Target, a DUF192 domain-containing protein from Candidatus Pacearchaeota: MVVINHKGKKINIPAKKVSFFSTGLIFRTKNTKNLWFRNLPKGNFSLTSLFVFFPFLVLWLDEKNNVIDTRIAGPFKLSIKTKRIFSSIIEIPLNKRNIKIINFFVGKGNI

Starting nanobody (VHH): QVQLVESGGGLVQPGRSLRLSCAASGYISDDASMAWYRQAPGKQRELVASIFAGDRTVYADSVKGRFTISRDNGKNTVYLQMNSLKPEDTAVYYCNVGRILYWGQGTQVTVSS

Predicted structure:
Amino acid sequence: MVVINHKGKKINIPAKKVSFFSTGLIFRTKNTKNLWFRNLPKGNFSLTSLFVFFPFLVLWLDEKNNVIDTRIAGPFKLSIKTKRIFSSIIEIPLNKRNIKIINFFVGKGNI
Amino acid sequence: QVQLVESGGGLVQPGRSLRLSCAASGYISDDASMAWYRQAPGKQRELVASIFAGDRTVYADSVKGRFTISRDNGKNTVYLQMNSLKPEDTAVYYCNVGRILYWGQGTQVTVSS
């Protein structure tokens, strides 16, 4: 579980802690766990969804776990990035288990 | 803090070989994915080769049979062996590990007569 802040609300997100080098969602099904990428390196970087076969919600977080940017990422994208400075990322597969979380961030009809 | 450093680029004649290296300054698990990308002048960055857990590899069609990706987890290093180089392989080459693309300096490869 990770507690995050968005629009003045605290939200508990079930997520597996993973390192910068984790393959993450690559070659998984959409029913895999939510992932929290912690301790990201400093510098100019982005996520890739090459070899990810399903869409997922990306949450960029600051050092206090405030959500600073959100995006629905499609499969097979070379680069997924934000212009904001961030400290960690949560990836949330678009699936039935996550429907309440997804509706909170992006509203109904985007699944 | 993890940093990735590409090296091994240079100017070579067509038909020659180069070996690129990417050293990481941190632990890389043997189940991590590693990849090489390249960007030619005026073109978008493209995937060249990937290596996954169990040493499964994927190559761009334009490099199949000529390039080989490999890794040495004992040295935290990924390699790209580039044989039978062609002028169209001229690009800046970048490495990455995992899901994070690190958009750094890269290493220049120039294949020219």

The site consists mostly of target loops, with hydrophobic patches around Phe20/Phe21, Ile26/Phe27, Phe45 and Leu50/Phe51. The binder's CDR3 pairs with the backbone of target Ser22, Ser46 and Thr48, and its Arg99 forms a salt bridge with Glu91 on a target strand. Numbering is sequential along each chain, not an antibody scheme. All structures and effects on binding here are computed, not measured.

## Round 1

D31V/A32V/R99Y underperforms the starting design in silico. Tyrosine cannot reproduce the salt bridge from binder Arg99 to target Glu91, which may matter, but the variant yields no reliable pose to inspect.

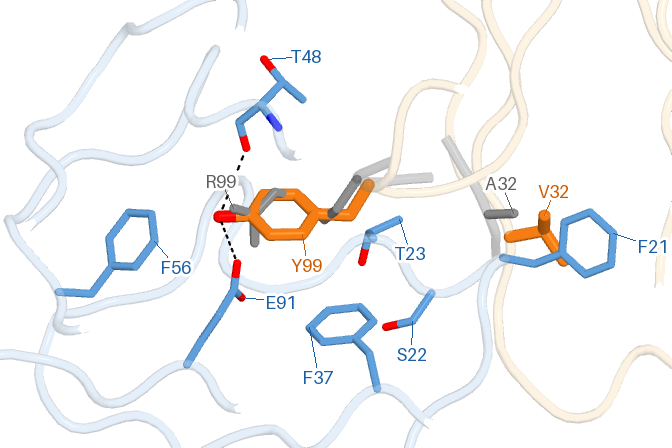
R99Y and A32V near target Phe21 and Glu91, with old side chains gray, new ones orange and target residues blue. The close-ups each come from a single predicted structure, whose polar contacts are dashed; some don't hold up in repeat predictions, and the text doesn't count them.

## Round 2

A32S/G98A outperforms the start in silico and is carried forward. Binder position 32 still rests on target Phe21, and 98 remains at the edge of contact. The benefit may be indirect: binder Ala24 now reaches Phe21 and binder Ser33 hydrogen-bonds to target Thr23, although Arg99 loses its backbone bond to target Ser22.

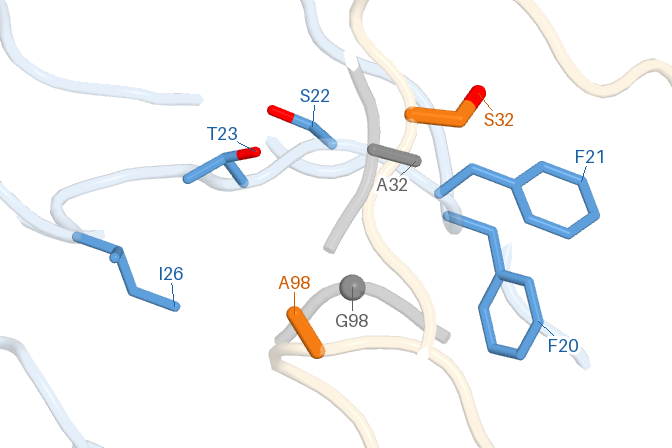
A32S and G98A beside target Phe21, Thr23 and Ile26.

## Round 3

Adding I28V/S29P outperforms the best design so far in silico, and both changes stay. Binder Ile28 only grazes target Phe21 and Ser29 has no stable contact, whereas Val28 and Pro29 both lie against the ring. Proline offers a nonpolar surface suited to an aromatic partner and may also stiffen CDR1.

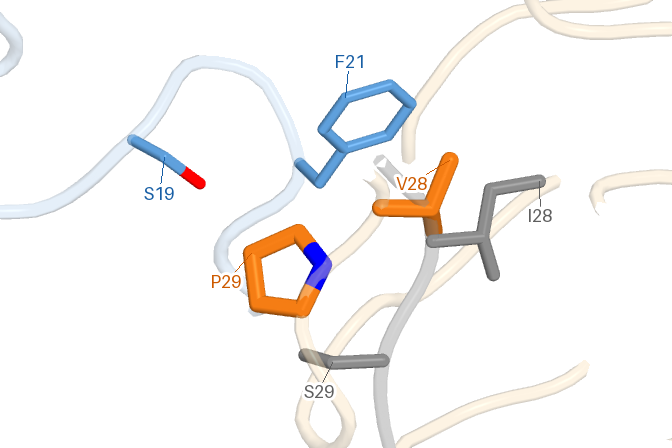
I28V and S29P with target Ser19 and Phe21.

## Round 4

R56M/V97I/Y102S underperforms by a wide margin in silico. Binder Met56 retains contact with target Phe27, but Ile97 loses target Phe20 and Ser102 loses target Gly43. Serine also offers target Phe45 much less surface than tyrosine, a plausible cost that this combination cannot isolate.

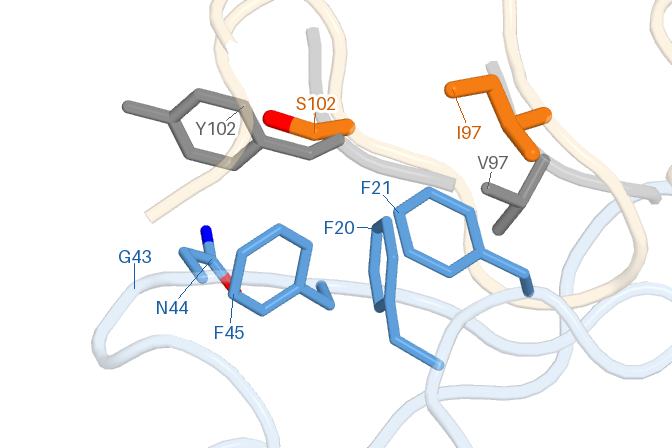
Y102S and V97I near target Phe20, Phe21 and Phe45.

## Round 5

With R56S/A98G, the design greatly underperforms in silico. Binder Ser56 no longer reaches target Phe27. CDR3, with glycine restored, gains a backbone bond to target Phe20, yet several CDR1 contacts with target Phe21 disappear. Poorer coverage of Phe21 and Phe27 may explain the drop.

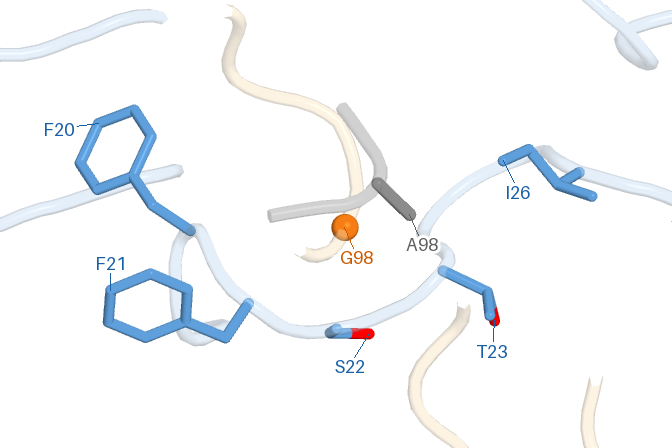
A98G beside target Phe20, Phe21 and Ser22.

## Round 6

P29L/S33E/A53P heavily underperforms in silico. The changes replace binder Pro29, which lies on target Phe21, and the small Ser33, which hydrogen-bonds to target Phe21 and Thr23. No dependable complex emerges, so the cause stays open.

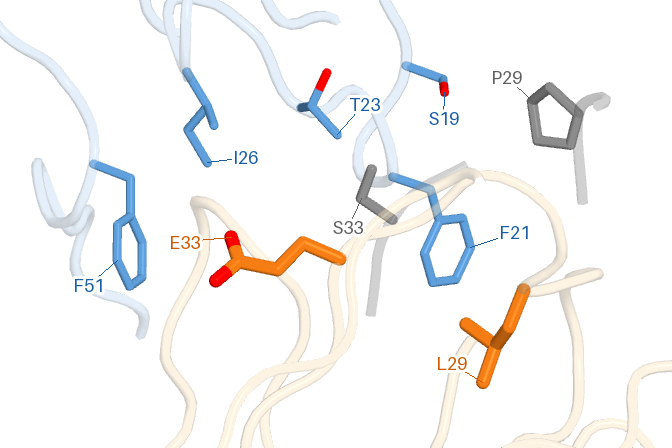
S33E and P29L near target Phe21 and Thr23.

## Round 7

V97M/R99W underperforms sharply in silico. Binder Val97 sits against target Phe20 and Phe21, while Arg99 pairs with target Glu91. Tryptophan removes the charge, and both replacements may crowd the site, though the binder cannot be placed with confidence.

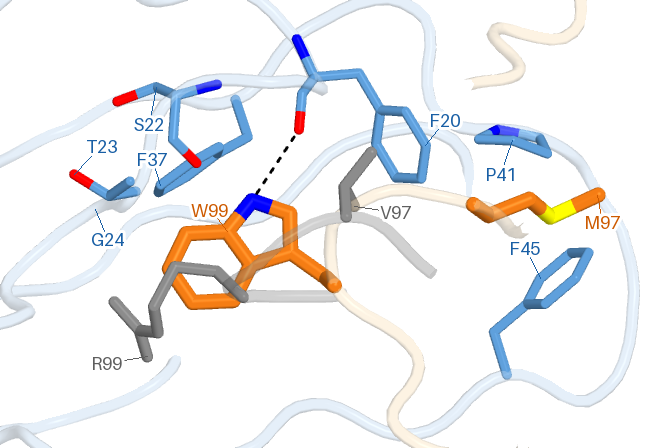
R99W and V97M among target Phe20, Thr23 and Phe37.

## Round 8

S32A/A98G/R99Q outperforms the best design so far in silico and replaces it, undoing round 2 while keeping Val28 and Pro29. Binder Gln99 trades the salt bridge to target Glu91 for a hydrogen bond, keeps the bonds to target Thr48, and adds bonds to the backbone of target Ser22 and Leu25. An amide both donates and accepts hydrogen bonds, which probably suits a pocket lined with backbone groups. Binder Leu4, Tyr27 and Asp31 also gain contacts with target Phe21, Ser19 and Thr23, respectively, so the benefit may be shared.

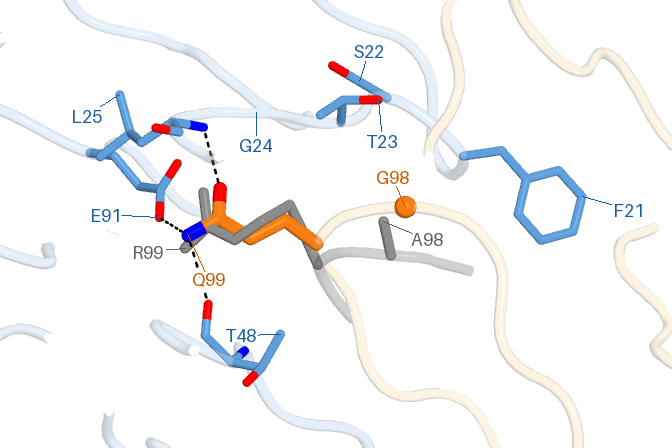
R99Q and A98G with target Ser22, Leu25, Thr48 and Glu91.

## Round 9

Against the round 8 design, P29W/S50Y underperforms in silico. Binder Tyr50 gains packing against target Phe51, but Trp29 makes no lasting contact and neighbouring Val28 leaves target Phe21. The added contact apparently fails to offset the losses in CDR1.

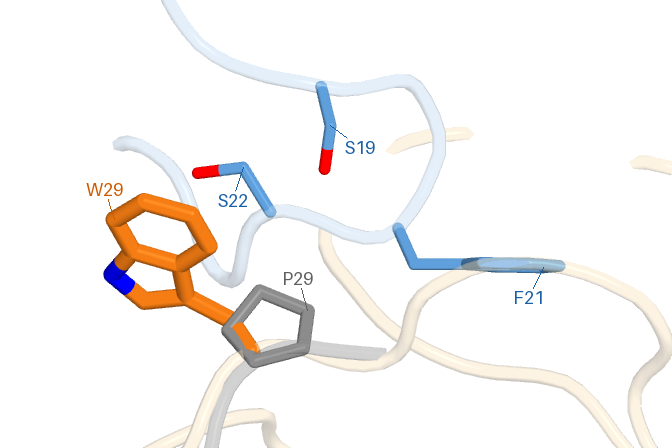
P29W near target Ser19, Phe21 and Ser22.

## Round 10

D31R/G98Q markedly underperforms in silico. Binder position 31 loses its backbone hydrogen bond with target Thr23, and Gln98 gains no firm contact for its extra size. Binder Leu4 and Ala24 also leave target Phe21, suggesting a wider shift.

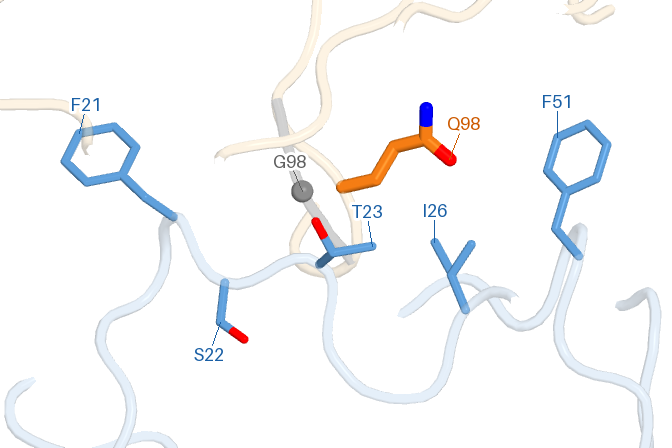
G98Q beside target Phe21, Ile26 and Phe51.

## Round 11

The Q99K/I100V variant underperforms severely in silico. Binder Lys99 restores a salt bridge with target Glu91 but lacks glutamine's bond to the backbone of target Leu25, while the smaller Val100 keeps the same aromatic partners. Binder Tyr37 also loses target Leu50. Charge pairing seems insufficient to compensate.

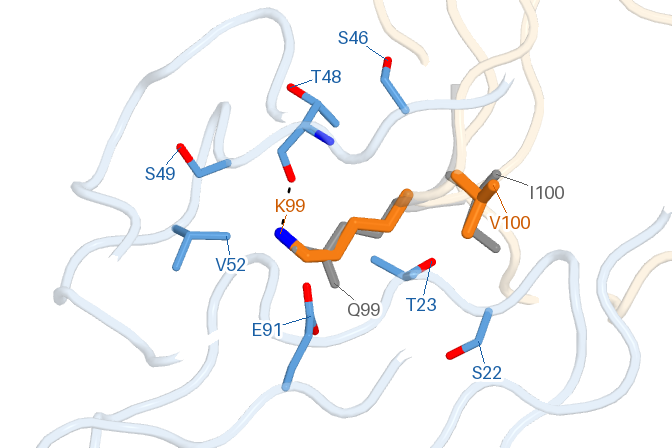
Q99K and I100V near target Ser22, Thr48 and Glu91.

## Round 12

R56S/Q99R strongly underperforms in silico. It removes the binder side chains that meet target Phe27 and Leu25, and gives no trustworthy pose. Earlier designs accommodate Arg99, so arginine alone is an unconvincing explanation.

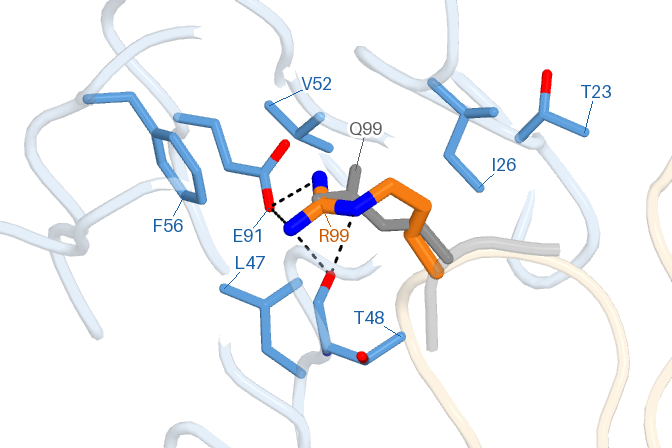
Q99R among target Ile26, Thr48 and Glu91.

## Round 13

In silico, S33T/R56L/Q99M underperforms by a long way. Binder Met99 packs widely and keeps its backbone pairing, but forfeits the side-chain hydrogen bonds to target Leu25, Thr48 and Glu91, which may leave polar groups unsatisfied. Binder Leu56 only brushes target Phe27, while Thr33 adds a bond to target Thr23.

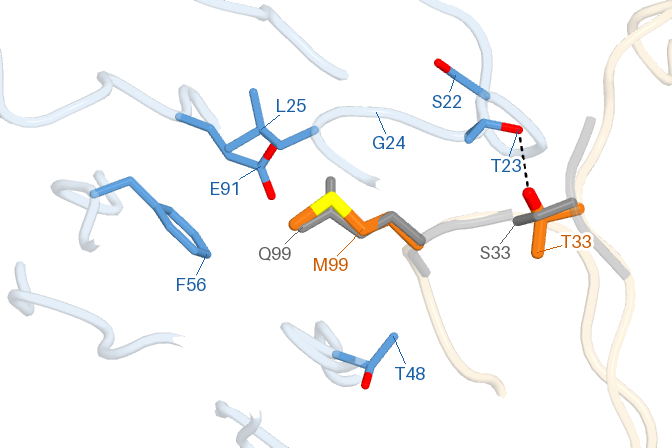
Q99M and S33T with target Thr23, Leu25 and Glu91.

## Round 14

Q99N/I100L/L101Y greatly underperforms in silico. These changes alter the CDR3 stretch that pairs with the target backbone and meets target Phe20, Phe37, Phe45 and Leu78. The predicted arrangement is too uncertain to show which change matters.

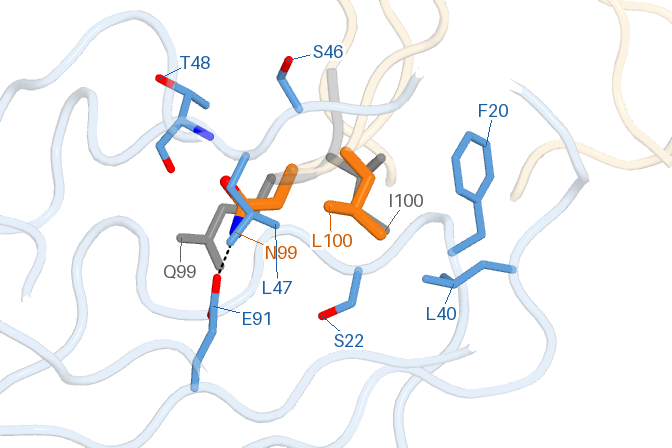
Q99N and I100L near target Phe20, Thr48 and Glu91.

## Round 15

With A32H/Q99N, the binder heavily underperforms in silico. Asparagine keeps the amide but is one carbon shorter, perhaps too short to span target Leu25 and Glu91. Binder His32 adds bulk near target Phe21. Without a reliable pose, either explanation is conjecture.

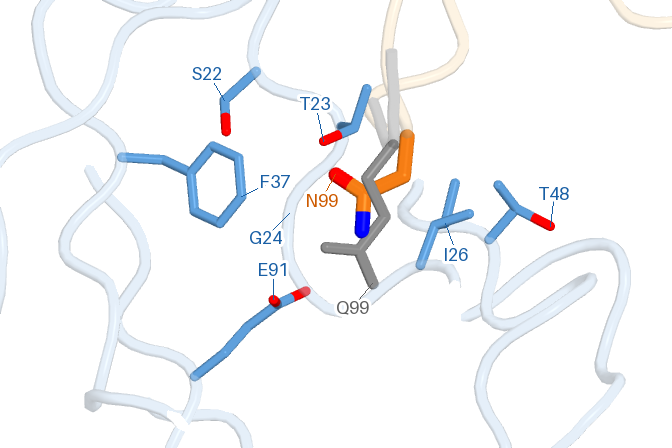
Q99N beside target Ser22, Thr48 and Glu91.

## Round 16

D31E/A32V underperforms the best design so far in silico. Binder Glu31 keeps the charge but loses the backbone bond with target Thr23, and Val32 makes no firmer contact than alanine. Binder Ala24 and Tyr27 also lose contacts, so larger side chains here may disturb CDR1.

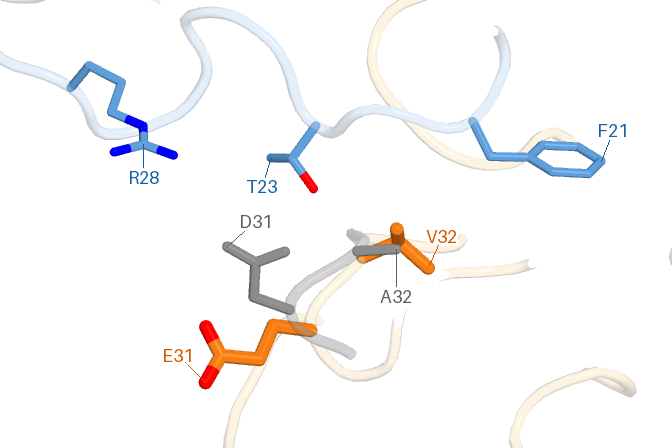
D31E and A32V near target Phe21, Thr23 and Arg28.

## Round 17

The F52L/R56K pair underperforms in silico. Binder Leu52 keeps target Phe27 and Phe51 but loses Ile26, and binder Lys56 only skims Phe27. The broad, flat groups of phenylalanine and arginine probably cover this patch better.

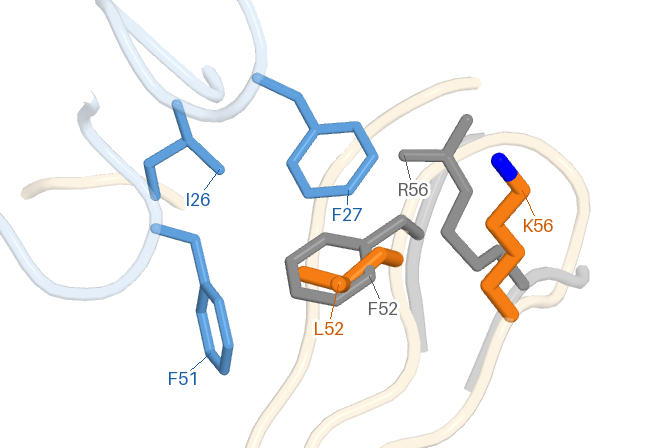
F52L and R56K with target Ile26, Phe27 and Phe51.

## Round 18

S33Y/V97Y/G98W underperforms by a large margin in silico. Binder Trp98 gains packing against target Ile26, Leu50 and Phe51, and Tyr97 stays on target Phe21. However, binder Tyr33 loses the backbone bond with target Thr23, and binder Leu4 and Ala24 leave Phe21. The added bulk may displace the surrounding contacts.

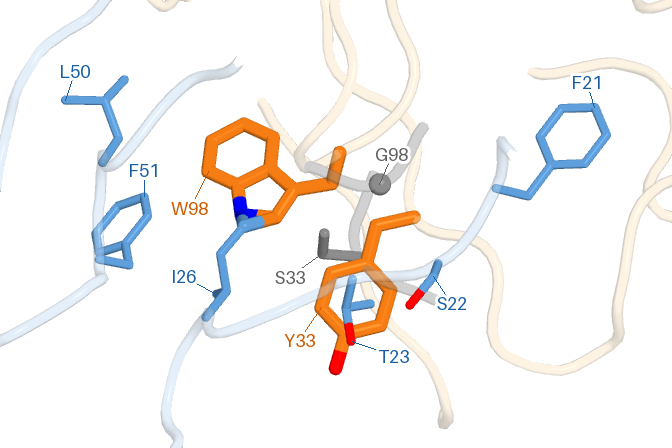
G98W and S33Y among target Thr23, Ile26, Leu50 and Phe51.

## The final design

The best design overall comes from round 8. It carries I28V/S29P/R99Q and far outperforms the start in silico, with a confidently predicted interface.

Final sequence: QVQLVESGGGLVQPGRSLRLSCAASGYVPDDASMAWYRQAPGKQRELVASIFAGDRTVYADSVKGRFTISRDNGKNTVYLQMNSLKPEDTAVYYCNVGQILYWGQGTQVTVSS

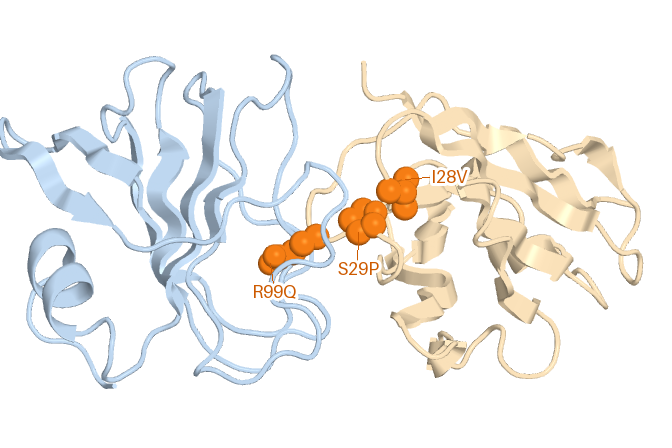
The final complex, with the target pale blue, the binder pale orange and side chains that differ from the start as orange spheres.

## What this target wants

The predictions favor a CDR3 that pairs with the backbone of target Ser22, Ser46 and Thr48. At binder position 99 they favor glutamine, whose neutral amide reaches both target Leu25 and Glu91. Every design that replaces it does much worse, though always with other changes present. Alongside it, binder Ile100, Leu101 and Tyr102 supply hydrophobic surface for target Phe20, Phe37, Phe45 and Leu78.

Target Phe21 is best served in these models by compact nonpolar side chains, including binder Val28, Pro29 and Val97. The target patch of Ile26, Phe27 and Phe51 favors an aromatic at binder 52 and arginine at 56, with framework Tyr37 and Leu47 of the binder covering target Leu50.

The predictions also favor keeping binder positions 32, 33 and 98 small and retaining Asp31. They argue against bulky residues that gain a local contact at the expense of packing around target Phe21 or hydrogen bonds to target Thr23.